# Editing an antibody Fv against RNA polymerase

The target is RNA polymerase from Candidatus Regiella insecticola.

Target sequence, possibly a single domain: MLQQAETWAAQYAQGVITTAKEEADDKLSNELARLVALKKVNPSIRDEEIITLQNNREQVLAHLNQASYRLDAIRLIVVTH

Starting Fv, with each chain numbered sequentially: VH: QVQLQESGAEVMKPGASVKISCKATGYSITDNAMEWVKQRPGHGLEWIGEIFPAQGKTYYNEKFKGKATFTADTSSNTAYMQLSSLTSEDSAVYYCARDLEGFDYWGQGTTLTVSS VL: DIELTQSPATLSVTPGDSVSLSCRASQSISIHLHWYQQKSHESPRLLIKYASKSESGIPSRFSGSGSGTDFTLSINSVETEDFGMYFCQQELLRPLTFGGGTKLEIK

Predicted structure:
Amino acid sequence: MLQQAETWAAQYAQGVITTAKEEADDKLSNELARLVALKKVNPSIRDEEIITLQNNREQVLAHLNQASYRLDAIRLIVVTH
Amino acid sequence: QVQLQESGAEVMKPGASVKISCKATGYSITDNAMEWVKQRPGHGLEWIGEIFPAQGKTYYNEKFKGKATFTADTSSNTAYMQLSSLTSEDSAVYYCARDLEGFDYWGQGTTLTVSS
Amino acid sequence: DIELTQSPATLSVTPGDSVSLSCRASQSISIHLHWYQQKSHESPRLLIKYASKSESGIPSRFSGSGSGTDFTLSINSVETEDFGMYFCQQELLRPLTFGGGTKLEIK
Repeated sequence: MLQQAETWAAQYAQGVITTAKEEADDKLSNELARLVALKKVNPSIRDEEIITLQNNREQVLAHLNQASYRLDAIRLIVVTH
Repeated sequence: QVQLQESGAEVMKPGASVKISCKATGYSITDNAMEWVKQRPGHGLEWIGEIFPAQGKTYYNEKFKGKATFTADTSSNTAYMQLSSLTSEDSAVYYCARDLEGFDYWGQGTTLTVSS
Repeated sequence: DIELTQSPATLSVTPGDSVSLSCRASQSISIHLHWYQQKSHESPRLLIKYASKSESGIPSRFSGSGSGTDFTLSINSVETEDFGMYFCQQELLRPLTFGGGTKLEIK
């Protein structure tokens, strides 16, 4: 019962992380597309703003991947003990 | 109907300057950027730069700074590119293009030949 | 500068063949890649925008896919009017850059 409940909790947490990754990726990709489109009609939009947005996207995805890695490590410990 | 009409072919001597025109019909050049592209055999397509005619703002590929100068005349709906200090390396076909969602309309190309 | 590497440089095919042309970016450009066709003695023609969206009036046998760094232009059942040069172009960052091109020629 305890081991099964821990397995269900790990599966639920992985589902939340997966959903958060998808939502963050969609939001940041939409922001990028909007900024690129604005750059075509507004010369005040600088490439540095595009680069900053790409870097922020990479950092958010990296943090969510690290959370997924830590969750997988917890699942392995639970299953072995 | 959108159309970009470039000026005719040019034969120039080294050291001269040339001004290529790109007249737009079917839309206003103040709506978006106008792009300029160079094509030589064996070198593919090279982006020279762009002008935003409404604000007069220009961006140049570093390779063409000092070589190319963009201007626009919004009253005649025409963009211009001047090439200075011509050399044989400037012999190419030059295109103007409208950039909306990609380069959706292109001029017919202006062939420039630089020979002594 | 973002480099675009197209392969193969030349693709020799018989009409009716299906082909794929590759474009690889030196860094992620998301979906901000366009494909152009250039026939002999003509200006380039926009085929595919944003990696996968067909420009109006482009035959359905042309399709694009990919994101990030790897992109593909597919031509299902090549027709004789399809022979010519194909270029990819990125429009994420200045300077805007083109691939070196793929020549599609009759076998």

All structures and effects on binding described here come from computation, not measurement.

1. What does light-chain E91→S, in CDR-L3, do to the starting design? Predicted binding is improved, and this design becomes the incumbent. The glutamate lies against target K40 and forms a salt bridge with it, whereas the small, neutral serine only grazes target V36, K39 and K40. These contacts do not explain the gain, although in general a salt bridge does not always repay the cost of stripping water from its charges.

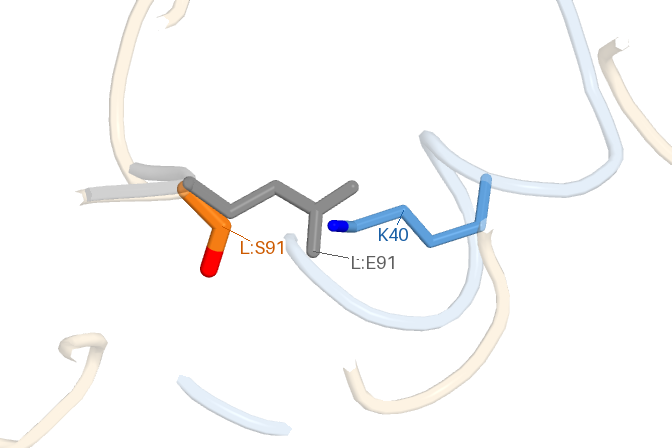
Light-chain E91→S beside target K40, with the old side chain in gray, the new one in orange and the target in blue. The close-ups each come from a single predicted structure, whose polar contacts are dashed; the text follows the consensus of the predictions, so the two can differ.

2. How does the incumbent respond to light-chain R94→V, in the same loop? The predicted effect is negative, so R94 stays. The arginine rests against target K39 and D47, and holds D47 through a salt bridge and a backbone hydrogen bond. With valine, the Fv cannot be placed reliably on the target. Pairing with D47 probably outweighs any repulsion from the nearby positive charge of K39, and a short hydrocarbon side chain cannot supply that pairing.

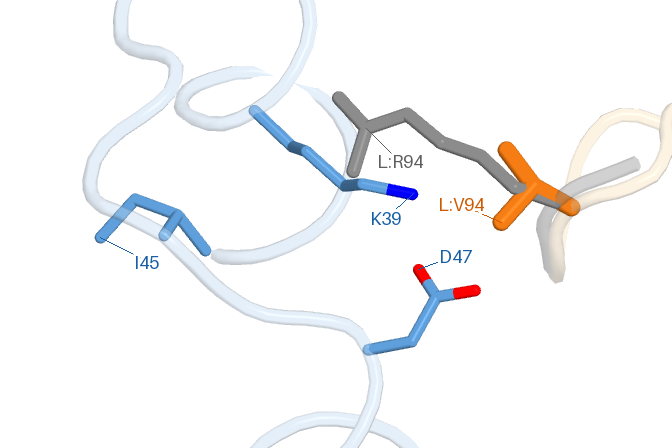
Light-chain R94→V with target K39, I45 and D47.

3. What follows from heavy-chain D99→S, in CDR-H3? This design is predicted to bind more weakly and is set aside. In the incumbent, the aspartate sits against target K40 in a salt bridge. The serine design has no dependable modelled arrangement, but the likely cost is the loss of a negative partner for that lysine. Acidic residues that meet the same target residue need not be equally valuable, as comparison with design 1 suggests.

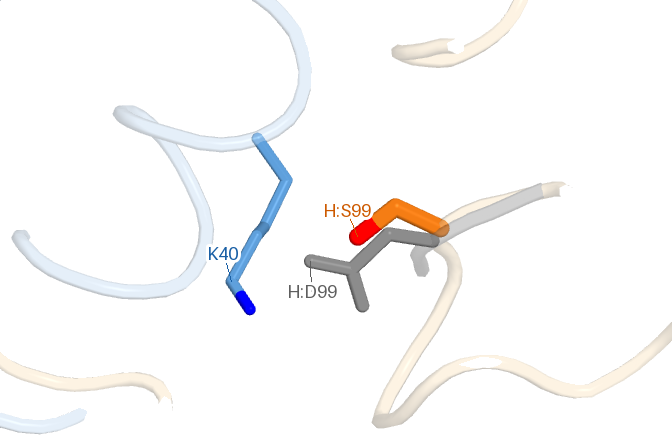
Heavy-chain D99→S near target K40, with the variant overlaid on the incumbent's pose.

4. Does light-chain R94→P help or hurt? It is expected to hurt badly, and the incumbent stands. No trustworthy pose emerges to compare with the arginine's contacts at target K39 and D47. Like valine, proline cannot form the salt bridge to D47. It also lacks a backbone NH and restricts the loop's shape, which may explain why it fares worse than valine.

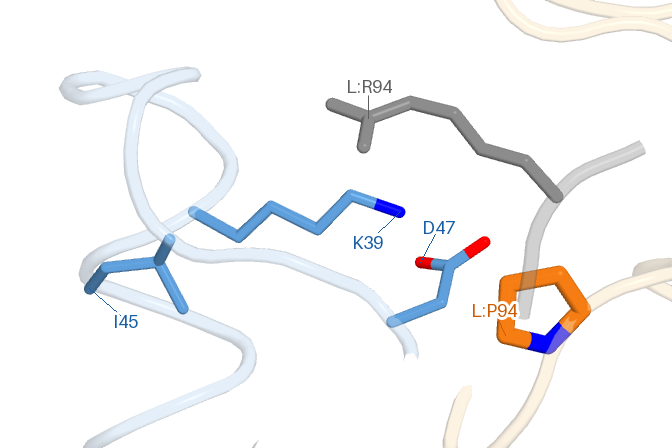
Light-chain R94→P with target K39, I45 and D47.

5. What happens when heavy-chain K57→E and L100→D are combined with light-chain S30→D and S91→D? Predicted binding is reduced, and the set is dropped. Heavy-chain E57, in CDR-H2, leans on target P43 as the lysine does, while heavy-chain D100, in CDR-H3, trades the leucine's faint touch on target K40 for no lasting contact. Light-chain D30, in CDR-L1, gains a hydrogen bond to target S29, contact with L32 and a salt bridge to R57, and light-chain D91 pairs with target K40. Both replace serines that hardly reach the target. Elsewhere, heavy-chain F52 loses target V41, and light-chain R94 loses its packing and salt bridge with target D47. New salt bridges can thus come with losses at unedited positions, and this design alone cannot assign blame to any one edit.

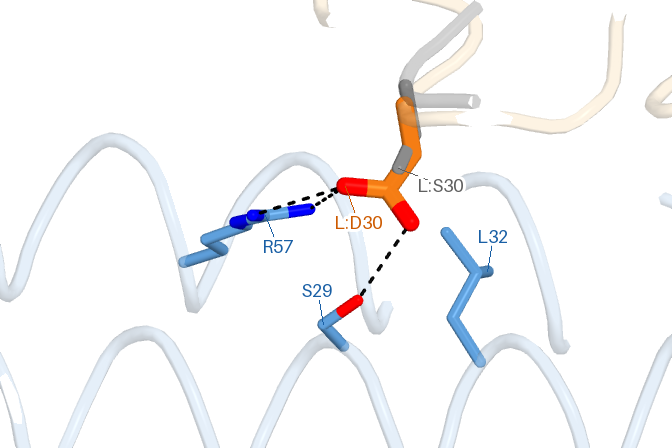
Light-chain S30→D, one of the combined edits, with target S29, L32 and R57.

6. What does heavy-chain L100→D do alone? The predicted effect is strongly negative, so the leucine is retained. It only brushes target K40, yet with aspartate the complex has no well-defined pose. So slight a contact does not explain so large a change; perhaps the leucine supports the shape of CDR-H3, next to heavy-chain D99. This edit may well have contributed to the result of design 5.

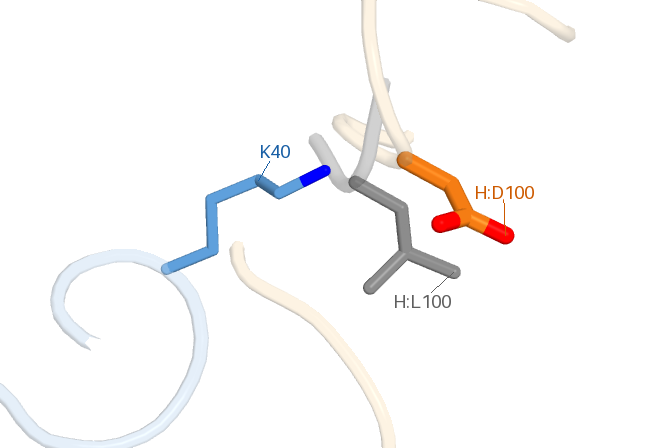
Heavy-chain L100→D beside target K40.

7. How does heavy-chain A33→R, in CDR-H1, fare? The design is predicted to bind much more weakly, and the incumbent is kept. The alanine's backbone forms a hydrogen bond with the backbone of target K40, so the main chains come very close here. The arginine design cannot be positioned with confidence. A long, positive side chain plausibly finds too little room, and it would also bring like charge toward K40.

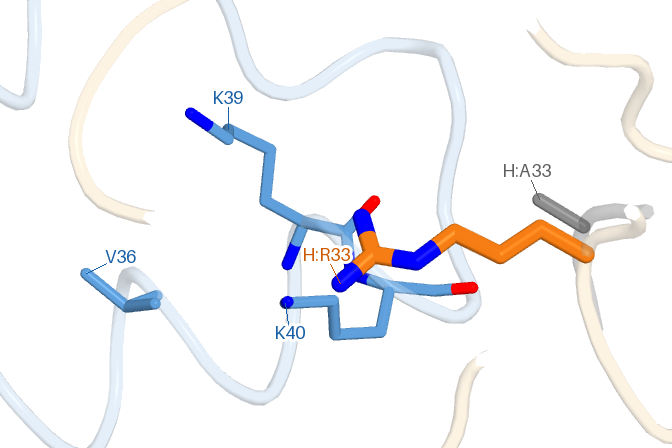
Heavy-chain A33→R overlaid on the incumbent's pose, with target V36, K39 and K40.

8. What is the effect of light-chain L93→N, in CDR-L3? Predicted binding is greatly reduced, and L93 stays. The leucine nestles against target D47, I50 and I51, a helical patch made largely hydrophobic by its isoleucines. The asparagine design yields no reliable contacts to inspect. Asparagine is not far from leucine in size, which suggests that its polar amide is a poor match for this surface.

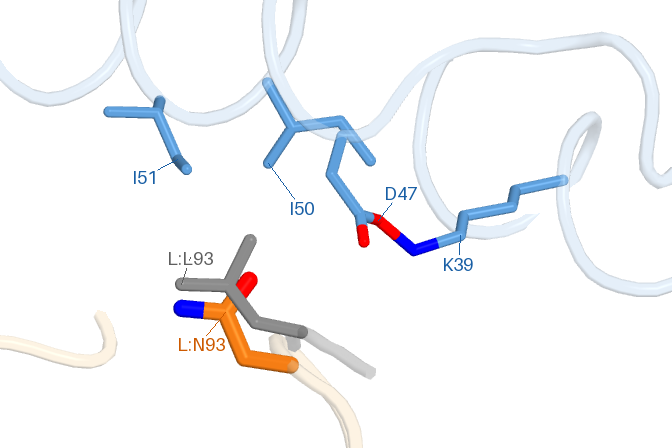
Light-chain L93→N with target K39, D47, I50 and I51.

9. And light-chain L93→H, which puts a ring at that position? This edit is also expected to hurt severely and is discarded. The leucine's fit against target D47, I50 and I51 gives way to an uncertain pose. Histidine is flat and fairly polar, so it probably cannot mould itself to the isoleucines as a branched aliphatic side chain does.

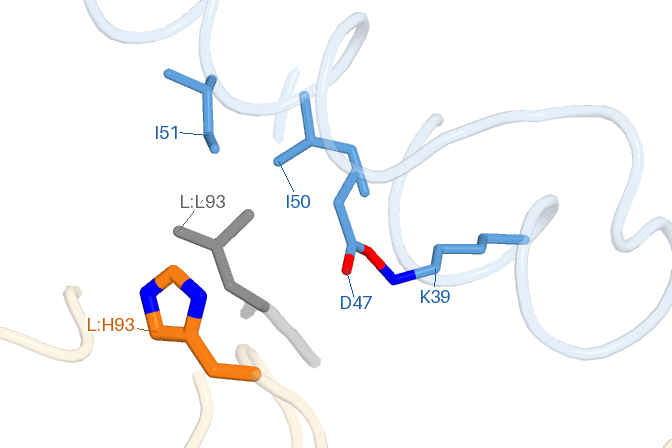
Light-chain L93→H with target K39, D47, I50 and I51.

10. What comes of heavy-chain F52→V, in CDR-H2? The design is predicted to bind far more weakly, leaving the incumbent in place. The phenylalanine ring spreads across target K40, V41 and P43, where a helix runs into a loop. With valine, no convincing complex is found. Valine is still hydrophobic, so the reach and broad face of the ring are probably what this site needs.

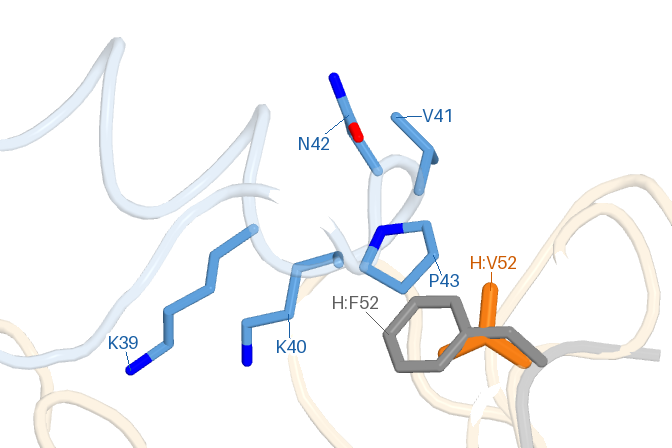
Heavy-chain F52→V overlaid on the incumbent's pose, with target K39, K40, V41, N42 and P43.

11. What does light-chain S30→D do alone? The predicted effect is positive, and the new incumbent carries this edit along with light-chain E91→S. The serine merely skims target L32 and Q54. The aspartate forms a hydrogen bond with target S29, lies against L32 and makes a salt bridge with R57, while nearby light-chain H32 also gains contact with target L32. A carboxylate seems well suited to a spot that offers both a hydroxyl and an arginine. Design 5 contains the same edit, where its companions apparently mask the benefit.

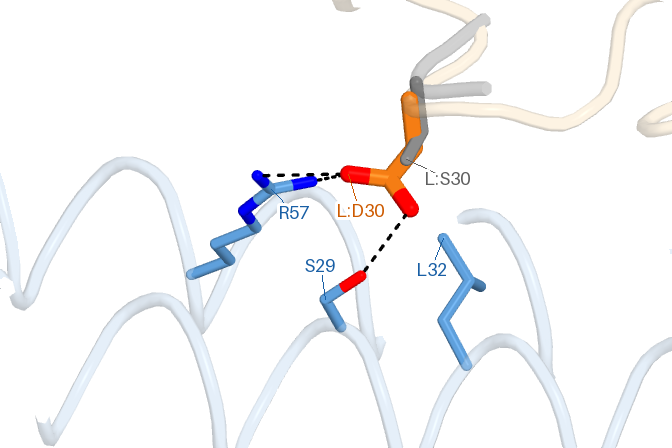
Light-chain S30→D with target S29, L32 and R57.

12. How does heavy-chain K57→Q, in CDR-H2, compare with the incumbent? Predicted binding is essentially unchanged, and the edit is not adopted. Lysine and glutamine both rest on target P43, as glutamate does in design 5. The contact probably relies on the methylene groups that all three share, with the charge at the tip mattering little.

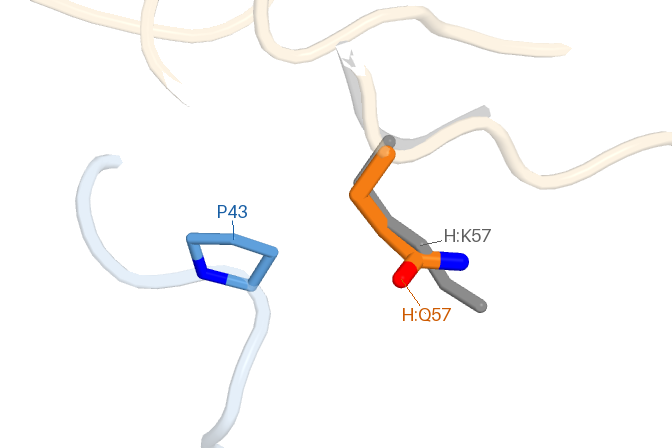
Heavy-chain K57→Q beside target P43.

13. What happens with heavy-chain L100→G, which removes the side chain? Predicted binding is sharply reduced, so the leucine remains. In the incumbent it makes only glancing contact with target K40 and V41. Glycine gains a backbone hydrogen bond to K40, but heavy-chain A33 loses its backbone bond to that residue and heavy-chain D99 no longer lies snugly against it. Together with design 6, this suggests that the leucine acts indirectly, holding its neighbours in position around K40.

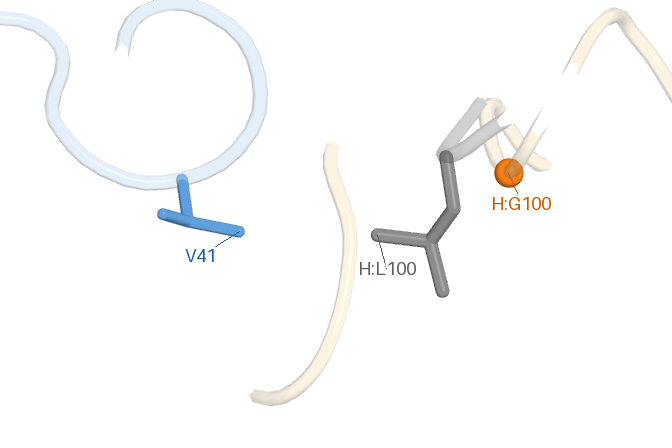
Heavy-chain L100→G near target V41.

14. What does the larger side chain of light-chain L93→W bring? The predicted effect is strongly negative, and the incumbent holds. Leucine's contacts with target D47, I50 and I51 have no clear counterpart, because the tryptophan design does not settle into a credible pose. Tryptophan offers plenty of hydrophobic surface but may be too bulky. With asparagine and histidine also disfavored, the site appears to select for both nonpolar character and shape.

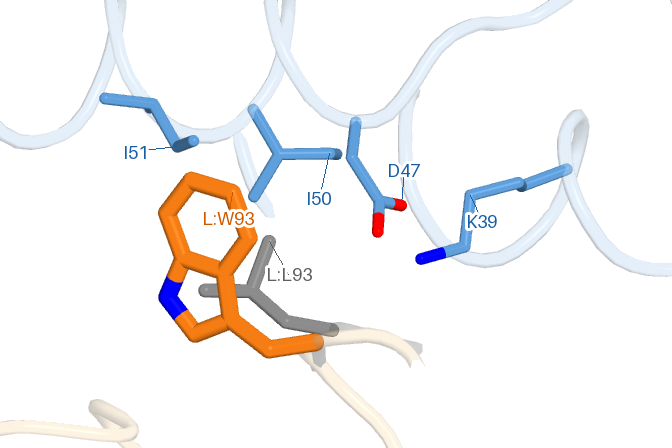
Light-chain L93→W overlaid on the incumbent's pose, with target K39, D47, I50 and I51.

15. What results from heavy-chain F52→Y together with light-chain S28→R, S91→E and L96→Y? The design is predicted to bind more tightly and becomes the incumbent. Heavy-chain Y52 keeps a ring on target P43 and forms a hydrogen bond to the backbone of K39, giving up the phenylalanine's packing against K40 and V41. Light-chain R28, in CDR-L1, retains the serine's backbone hydrogen bond to target Q54, adds a salt bridge to D25 and lies against R57 despite their like charges. Light-chain E91 restores the starting residue, with a salt bridge to target K40 replacing the backbone hydrogen bond that serine makes in the previous incumbent. Light-chain Y96, in CDR-L3, forms a hydrogen bond to target K39, where leucine has no consistent contact. Meanwhile, heavy-chain A33 loses its backbone bond to target K40, and light-chain D30 loses target S29 and L32. The new polar contacts may outweigh these losses, but no single edit can be credited, and the result does not show that glutamate now beats serine at light-chain position 91.

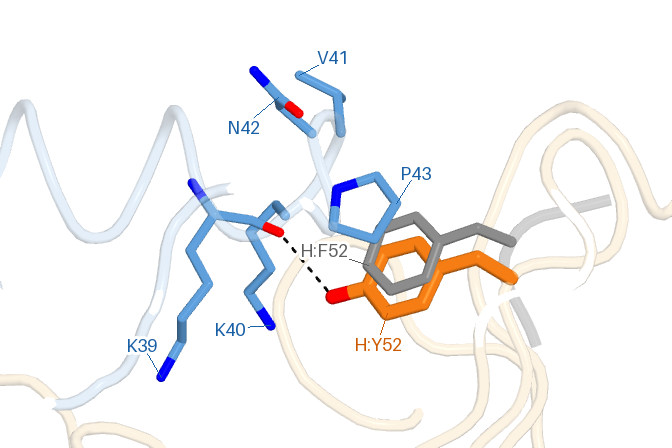
Heavy-chain F52→Y, one of the combined edits, with target K39, K40, V41, N42 and P43.

Design 15 is the best overall. It differs from the start by heavy-chain F52→Y and light-chain S28→R, S30→D and L96→Y. Its predicted binding is much improved over the starting design, and its interface is modelled with moderate confidence.

Its sequence is: VH: QVQLQESGAEVMKPGASVKISCKATGYSITDNAMEWVKQRPGHGLEWIGEIYPAQGKTYYNEKFKGKATFTADTSSNTAYMQLSSLTSEDSAVYYCARDLEGFDYWGQGTTLTVSS VL: DIELTQSPATLSVTPGDSVSLSCRASQRIDIHLHWYQQKSHESPRLLIKYASKSESGIPSRFSGSGSGTDFTLSINSVETEDFGMYFCQQELLRPYTFGGGTKLEIK

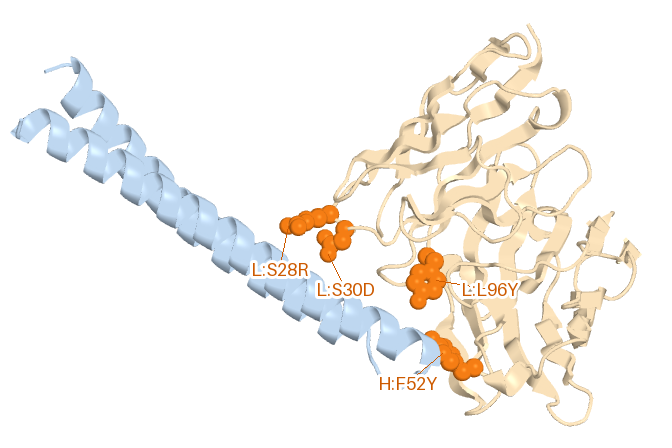
The whole final complex, with the target in pale blue, the Fv in pale orange and the side chains that differ from the start as orange spheres.

Against this target, the predictions favor closely fitting nonpolar contacts flanked by matched charges. Light-chain position 93 does best with leucine against target I50 and I51, and heavy-chain position 52 with an aromatic ring over target P43. The favored charges are arginine at light-chain 94 for target D47, aspartate at heavy-chain 99 for target K40, and aspartate at light-chain 30 for target R57. Tyrosines at heavy-chain 52 and light-chain 96 reaching target K39, and arginine at light-chain 28 reaching target D25, are supported only as part of a group. Light-chain 91 is less settled, with serine favored as a lone edit and glutamate present in the best design, while heavy-chain 57 accepts lysine or glutamine.

The predictions disfavor polar or oversized replacements for light-chain L93, valine or proline in place of light-chain R94, shrinking the ring at heavy-chain 52 to valine, and removing the charge of heavy-chain D99. They also favor keeping the small alanine at heavy-chain 33 over arginine, and keeping leucine at heavy-chain 100 over aspartate or glycine, even though that leucine scarcely meets the target.